The binder covered a surface of the DUF5753 domain-containing protein made up of β-strands, the loops around them and neighbouring helices. The starting design, a 76-residue minibinder, paired its first strand with a target strand through backbone hydrogen bonds.

Target sequence: MTREELSRSTGSSHEWQGSRSLRHAGLESKQNELAELERSSTEFRYLLPSMVTGLLATPEYVRASLAGTPGDQSKAVAKKLERQAVLHDTSKQFTFILTEQAVRWPYLPPASMAAQTDKLTSVSRLPSVRLGVIPLRGHMPVAPLNTFTVYDTRMATVETRSGVMVLRDQHDVAACLAEFATYEGYALFGEEARRQLGAWGQQFHS

Starting binder sequence: SLSKYSLIFGNLILEPVEDNVWRVITEEEEKVRTIEEVNKILKERGIEGPLKNKFSGDIITLTIDEETGLEFKLRR

Folding the sequences together gives this model.
């Protein structure tokens, strides 16, 4: 795969996209470095306090997440859906932790939200996927403030309202890993997570 | 070649250099700019600002969204 082909194929939920601008090798070089770092990573940790991420989303959910952006978003939607194939790469491992809010926030009509919840259950069974959910019950004296992703032990990304902060310093990445481990301690995984997802999904069904 | 810290908005990459000074990397150029110039570029692109950074000893404080109070305290 050439650098141009690799750049074209990097349509991640963090909106890393290869640039083919003829004028700025610097931008393209940095975008390619990010794309390569993501591509070469084998362990991915996603903390999702507010929304389902594009890797886990139905087409309708992806469209809803982009509805505030003017113009035709059909290419962006297609790119996000194409990216989901990475979940079937058995050389990679993904851990997603979603809060109850991320699962239940009603971005779509009830039937469509139920379908989104059913997709989370199905994806949770993939060999490359470990999916946890944090219900709003009991006592949790910490609050997840930002969506972040950790790539191996080498990089973390933190989503802001309109951009992405990339952290590559080992101390900052280690702090993200430690924070992720804290949330793992509060999350339900495996069949317990799937039972919880089922219960939430029933609340959408009519 | 990526900095330890980058703030990315699609095809716009910002790397902090010193107090309220950023390296701006776009489709057209790579250039060191003041925060006033950066925030003008953000506004032209429809990106919510303002941004700020401050270097204090071993800590860099990046303020990303003053309205929500989003800050990062990062080690140099």
């Amino acid at each position: 795969m050439t650098r141009e082909e690799l750049s074209r194929s990097t349509g991640s939920s963090h909106e890393w996209q290869g640039s083919r601008s003829l004028r700025h090798a610097g931008l393209e070089s940095k975008q390619n470095e990010l794309a390569e770092l993501e591509r070469s990573s084998t362990e991915f940790r996603y903390l999702l306090p507010s929304m389902v991420t594009g890797l886990l989303a139905t087409p309708e959910y992806v469209r809803a997440s982009l509805a505030g952006t003017p113009g035709d978003q059909s290419k962006a939607v297609a790119k996000k859906l194409e990216r989901q194939a990475v979940l079937h790469d058995t050389s990679k491992q993904f851990t997603f932790i979603l809060t109850e809010q991320a699962v239940r926030w009603p971005y779509l009509p009830p039937a469509s939200m139920a379908a989104q919840t059913d997709k989370l259950t199905s994806v949770s069974r993939l060999p490359s996927v470990r999916l946890g959910v944090i219900p709003l019950r009991g006592h949790m004296p910490v609050a997840p403030l930002n969506t972040f992703t950790v790539y191996d032990t080498r990089m973390a990304t933190v989503e802001t309202r309109s951009g992405v902060m990339v952290l590559r310093d080992q101390h900052d990445v280690a702090a993200c890993l430690a924070e992720f481990a804290t949330y793992e301690g509060y999350a339900l995984f495996g069949e317990e997570a799937r039972r919880q997802l089922g219960a939430w999904g029933q609340q959408f069904h009519s | 070649s990526l900095s330890k810290y980058s703030l990315i908005f699609g095809n716009l990459i910002l790397e902090p250099v010193e107090d309220n000074v950023w390296r701006v990397i776009t489709e057209e150029e790579e250039k060191v700019r003041t925060i006033e110039e950066v925030n003008k570029i953000l506004k032209e692109r429809g990106i919510e600002g303002p941004l700020k950074n401050k270097f204090s000893g071993d800590i860099i404080t990046l303020t990303i969204d003053e309205e929500t109070g989003l800050e990062f305290k990062l080690r140099r």

All structures and outcomes described here were predicted by a structural model and remain plausible but unverified. Each mutant was built on the running best, initially the starting design, and compared with it.

## Mutant 1: Y5→D and E27→Y

Binder Y5, in the first strand, lay against target L167 and D169 and hydrogen-bonded to D172, while the loop backbone at binder E27 bonded to target H24. In the model, binding moved sharply downward. No reliable pose emerged. Replacing an aromatic ring with a carboxylate beside two aspartates was a plausible cause, although neither mutation was tested alone.

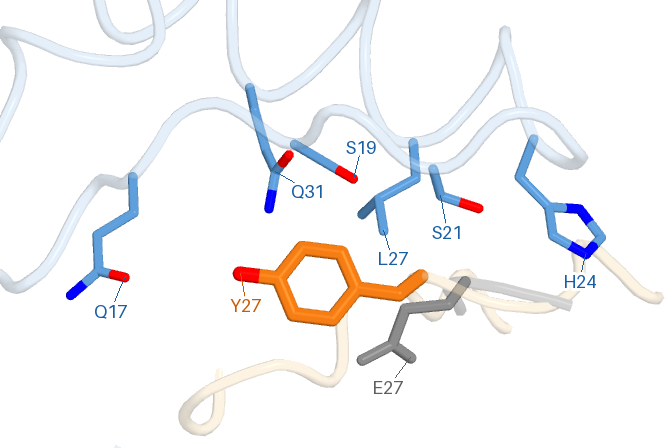
E27→Y laid onto the earlier pose near target H24 and L27, with the old side chain gray, the new one orange and target residues blue. The close-ups each come from a single predicted structure, whose polar contacts are dashed; the text follows the consensus of the predictions, so the two can differ.

## Mutant 2: I13→D

Binder I13, in the second strand, rested on target L27. The mutation gave a worse predicted binder. The aspartate formed a salt bridge with target K30 but left L27, and binder S1 and I25 lost their contacts with that lysine. The charge pair apparently could not replace hydrophobic packing.

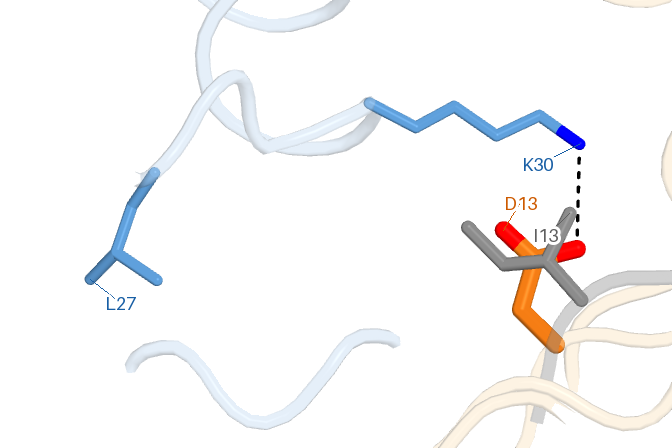
I13→D beside target L27 and K30.

## Mutant 3: K4→R and I64→W

Binder loop residue K4 paired its backbone with target R168 and formed a salt bridge with D169; binder I64, in the sixth strand, touched target T160. Predicted affinity declined from the running best. The arginine moved its salt bridge to target D172, the tryptophan found no stable contact, and the binder shifted. The bulky ring may have fitted poorly, but its effect was not isolated.

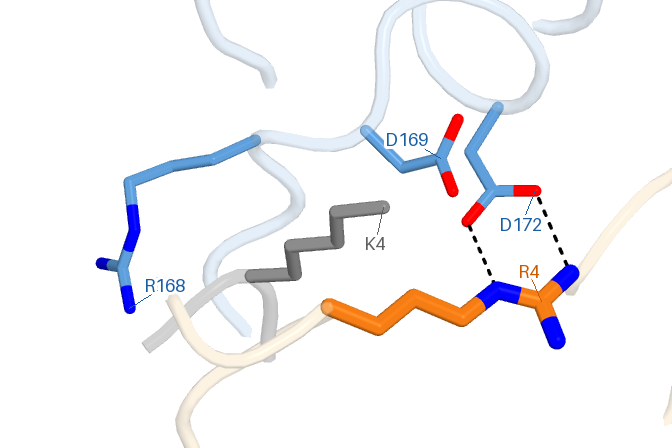
K4→R with target R168, D169 and D172.

## Mutant 4: E27→D and I64→V

The backbone of binder E27 bonded to target H24, and binder I64 met target T160. The computed consequence for complex formation was a large loss. The binder could not be placed with confidence, leaving no contacts to explain why two conservative shortenings cost so much.

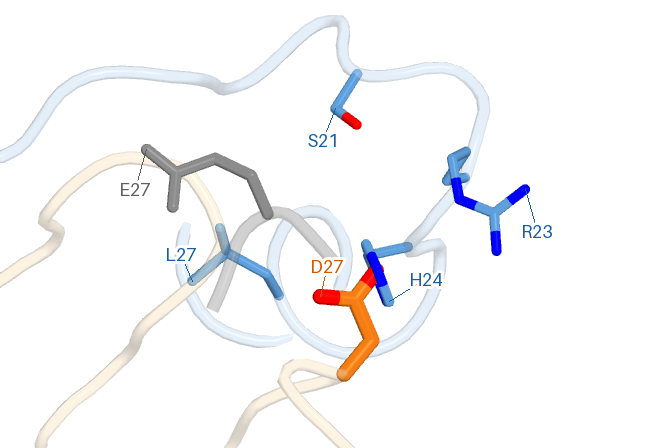
E27→D laid onto the earlier pose near target R23, H24 and L27.

## Mutant 5: I8→W and E48→D

Binder I8, in the first strand, touched target W16 and V166 and paired its backbone with V164; binder loop residue E48 formed a salt bridge with target R161. Taken alone, this mutant was predicted to bind about as tightly as the running best, and it was not retained. The tryptophan exchanged target W16 for K30, Q31 and L34, while the aspartate kept its bridge and added a hydrogen bond to target S162. There seemed to be room for a large ring, without a net benefit.

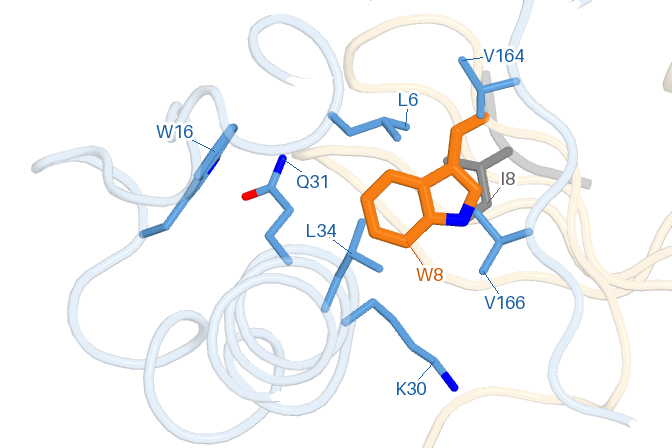
I8→W among target W16, K30, Q31, L34, V164 and V166.

## Mutant 6: E28→I and R75→G

The loop backbone at binder E28 bonded to target H24, and binder R75, in the seventh strand, lay against target H171. Modelled binding fell far below the running best. No dependable pose was found. Glycine may have loosened the strand, or isoleucine may have suited the loop poorly.

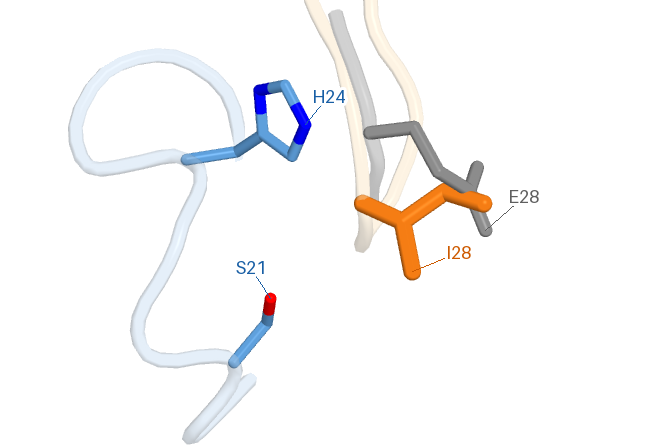
E28→I laid onto the earlier pose near target S21 and H24.

## Mutant 7: I25→Y and E28→Q

Binder I25, in the third strand, contacted target L27 and K30, while binder E28 made its backbone bond to target H24. The pair produced no appreciable change in predicted binding and was not kept. The tyrosine preserved both contacts and reached target G26, whereas the glutamine had no steady partner. The ring probably served the same packing role as isoleucine.

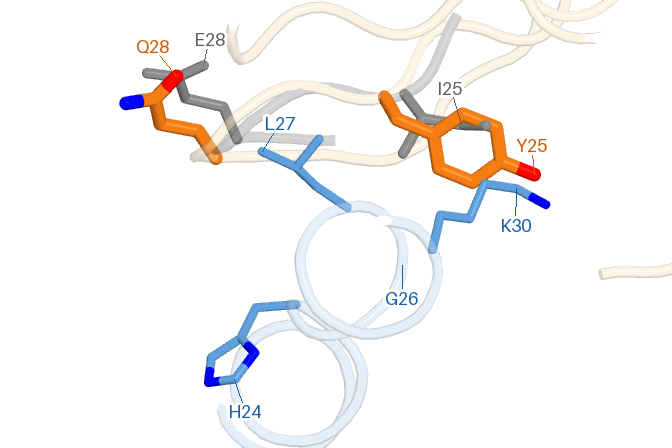
I25→Y and E28→Q with target H24, G26, L27 and K30.

## Mutant 8: E28→Q

Here binder E28, with its backbone bond to target H24, was mutated alone. Predicted affinity showed no real departure from the running best, which stayed in place. The glutamine only grazed target R23 and H24, suggesting that both the bond and the charge were dispensable.

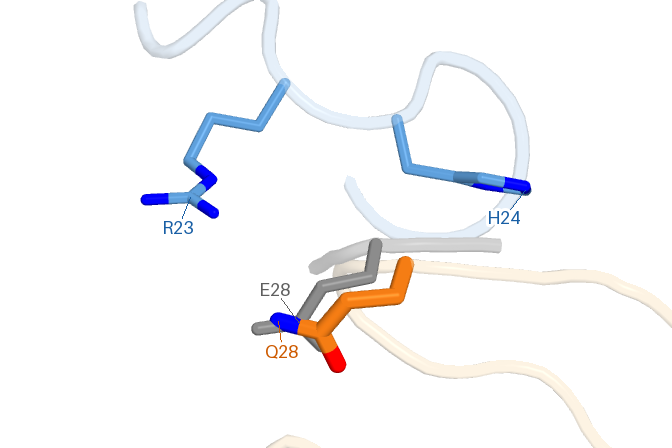
E28→Q beside target R23 and H24.

## Mutant 9: L62→I

Binder L62, in the sixth strand, scarcely reached target M165. The predicted effect on complex formation was a gain, and this mutant became the running best. The isoleucine packed against target M165, and contacts appeared from binder F72 to target T160 and from binder L74 and R75 to target D172. A β-branched side chain probably suited the strand and fitted the methionine better.

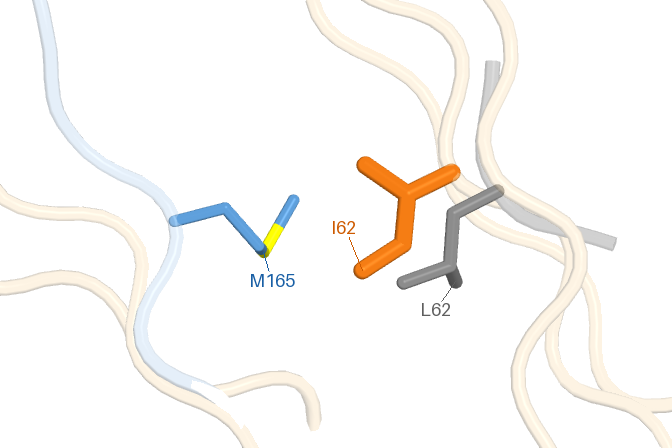
L62→I beside target M165.

## Mutant 10: I8→V and E30→W

Binder I8 rested on target V166 and paired with V164; binder E30, in the fourth strand, brushed target R23 and G26. This mutant was expected to bind less tightly than the running best. The valine kept the backbone pairing but lost the packing, and the tryptophan only skimmed target L22 and R23. The shorter side chain at position 8 was a plausible, unconfirmed cause.

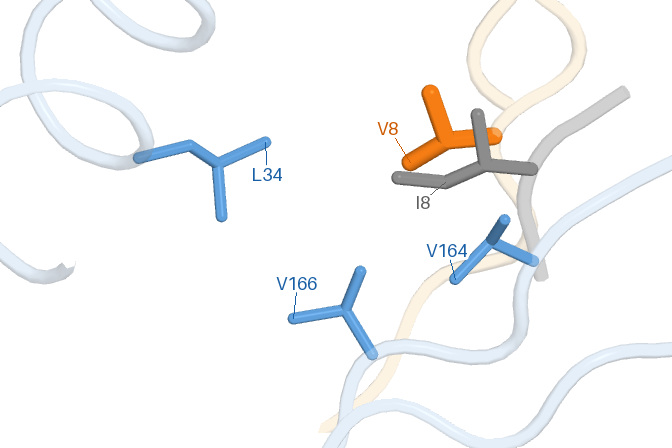
I8→V with target L34, V164 and V166.

## Mutant 11: S1→K and L2→R

At the binder's N-terminus, the S1 backbone bonded to target K30, and binder L2 nestled among target K30, E33, L34 and R168. According to the model, binding moved downward. Neither new residue held a stable contact. Losing the leucine while adding positive charge near target K30 and R168 may have released the terminus.

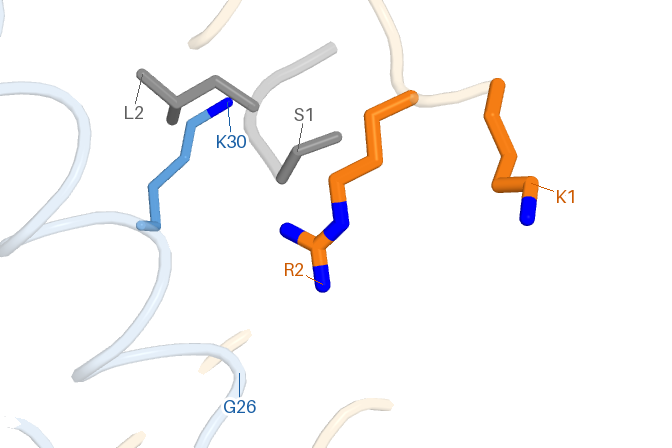
S1→K and L2→R near target G26 and K30, with the old binder laid onto the new pose.

## Mutant 12: I25→W and E29→F

Binder I25 lay on target L27 and K30, and binder E29, in the fourth strand, lightly touched target R23. The result was a far worse predicted binder, with no trustworthy pose. Since tyrosine had been tolerated at position 25, either tryptophan exceeded the available space or, just as plausibly, phenylalanine was unsuitable at position 29.

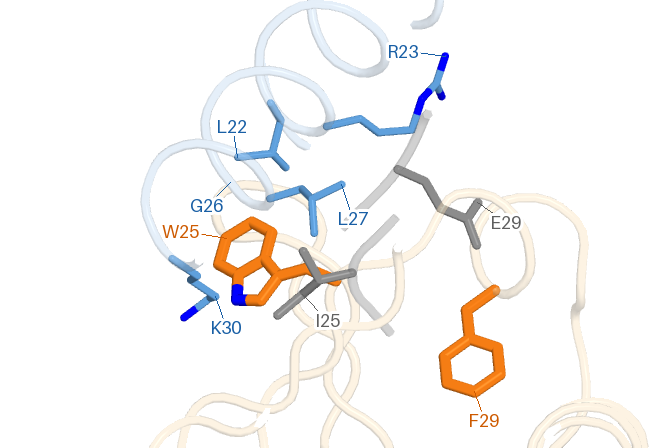
I25→W and E29→F laid onto the earlier pose near target R23, L27 and K30.

## Mutant 13: L7→W and F9→Q

In the binder's first strand, L7 contacted target M165, and F9 covered target S162 and G163. Computed affinity declined steeply from the running best. The model settled on no convincing pose. Crowding at position 7, loss of the ring at position 9, or both may have disrupted the strand pairing.

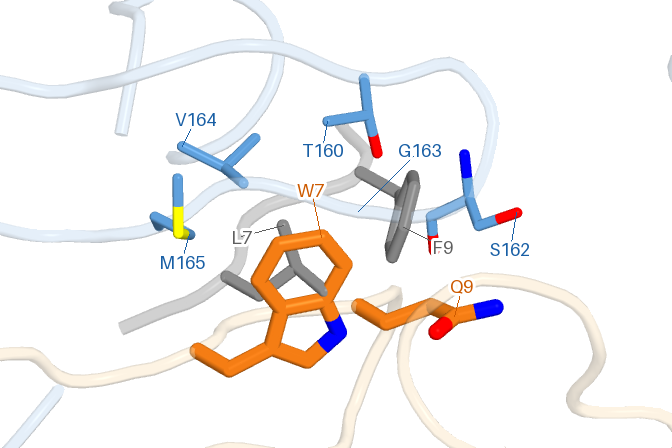
L7→W and F9→Q laid onto the earlier pose near target S162, G163 and M165.

## Mutant 14: S1→M and L70→E

The backbone of binder S1 bonded to target K30, and binder L70, in the seventh strand, touched target T160. The modelled consequence for complex formation was a gain, and both mutations were carried forward. The methionine made no steady contact, but the glutamate hydrogen-bonded to target T160 and S162 and to the backbone of R161 and S162. The pose shifted, extending the packing of binder F72 and reducing that of L2. A carboxylate probably suited this polar turn, although L70→E was not tested alone.

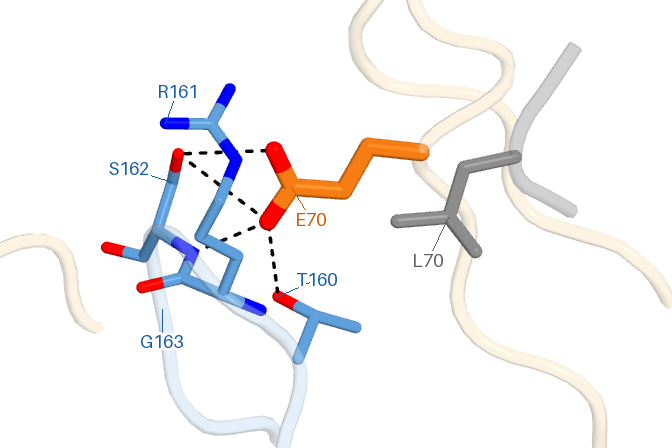
L70→E near target T160, R161 and S162, with the old binder laid onto the new pose.

## Mutant 15: G57→D and T68→S

Binder loop residues G57 and T68 had no lasting contact with the target. This mutant was predicted to bind more tightly than the running best and replaced it. Neither new residue engaged the target, so direct contacts did not explain the result. Elsewhere, binder K4, Y5 and L74 gained contacts with target R168, L167 and C176, respectively.

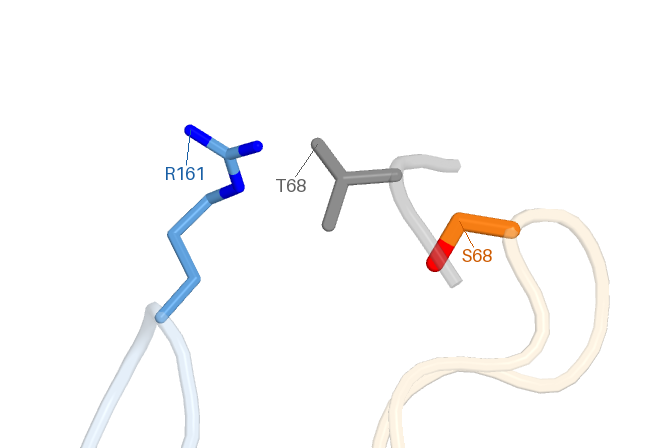
T68→S with target R161.

## The final design

The best design overall was mutant 15, which carried S1→M, G57→D, L62→I, T68→S and L70→E. It was predicted to bind far better than the starting design, through a confidently modelled interface.

Final binder sequence: MLSKYSLIFGNLILEPVEDNVWRVITEEEEKVRTIEEVNKILKERGIEGPLKNKFSDDIITITIDEESGEEFKLRR

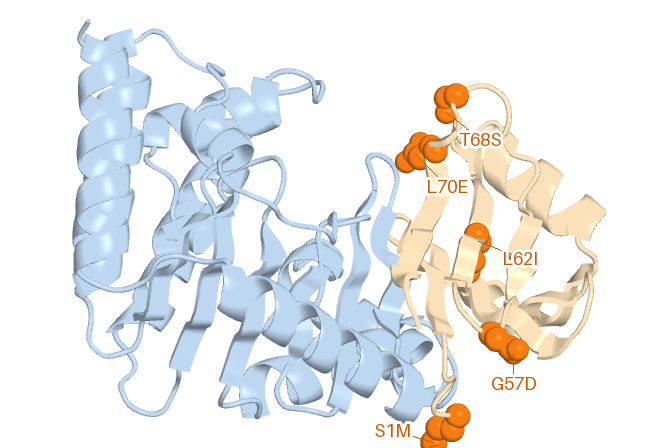
The whole final complex, with the target pale blue, the binder pale orange and side chains that differ from the start as orange spheres.

The predictions favored a binder whose residues 4, 6 and 8 paired their backbones with target R168, V166 and V164. Along that stretch, the best design kept aromatic residues at 5 and 9, leucine at 7 and a hydrophobic side chain larger than valine at 8. Binder I62, F72 and L74 covered target V158, M165 and L167, while hydrophobic residues at binder positions 13 and 25 met target L27 and K30. A carboxylate at binder position 70 appeared to suit the target's T160–S162 turn.

The predictions disfavored trading packing for charge at binder position 13. Less certainly, because the mutations came in pairs, they also argued against aspartate at 5, basic residues at 1 and 2, tryptophan at 7, 25 or 64, glycine at 75 and replacing E27.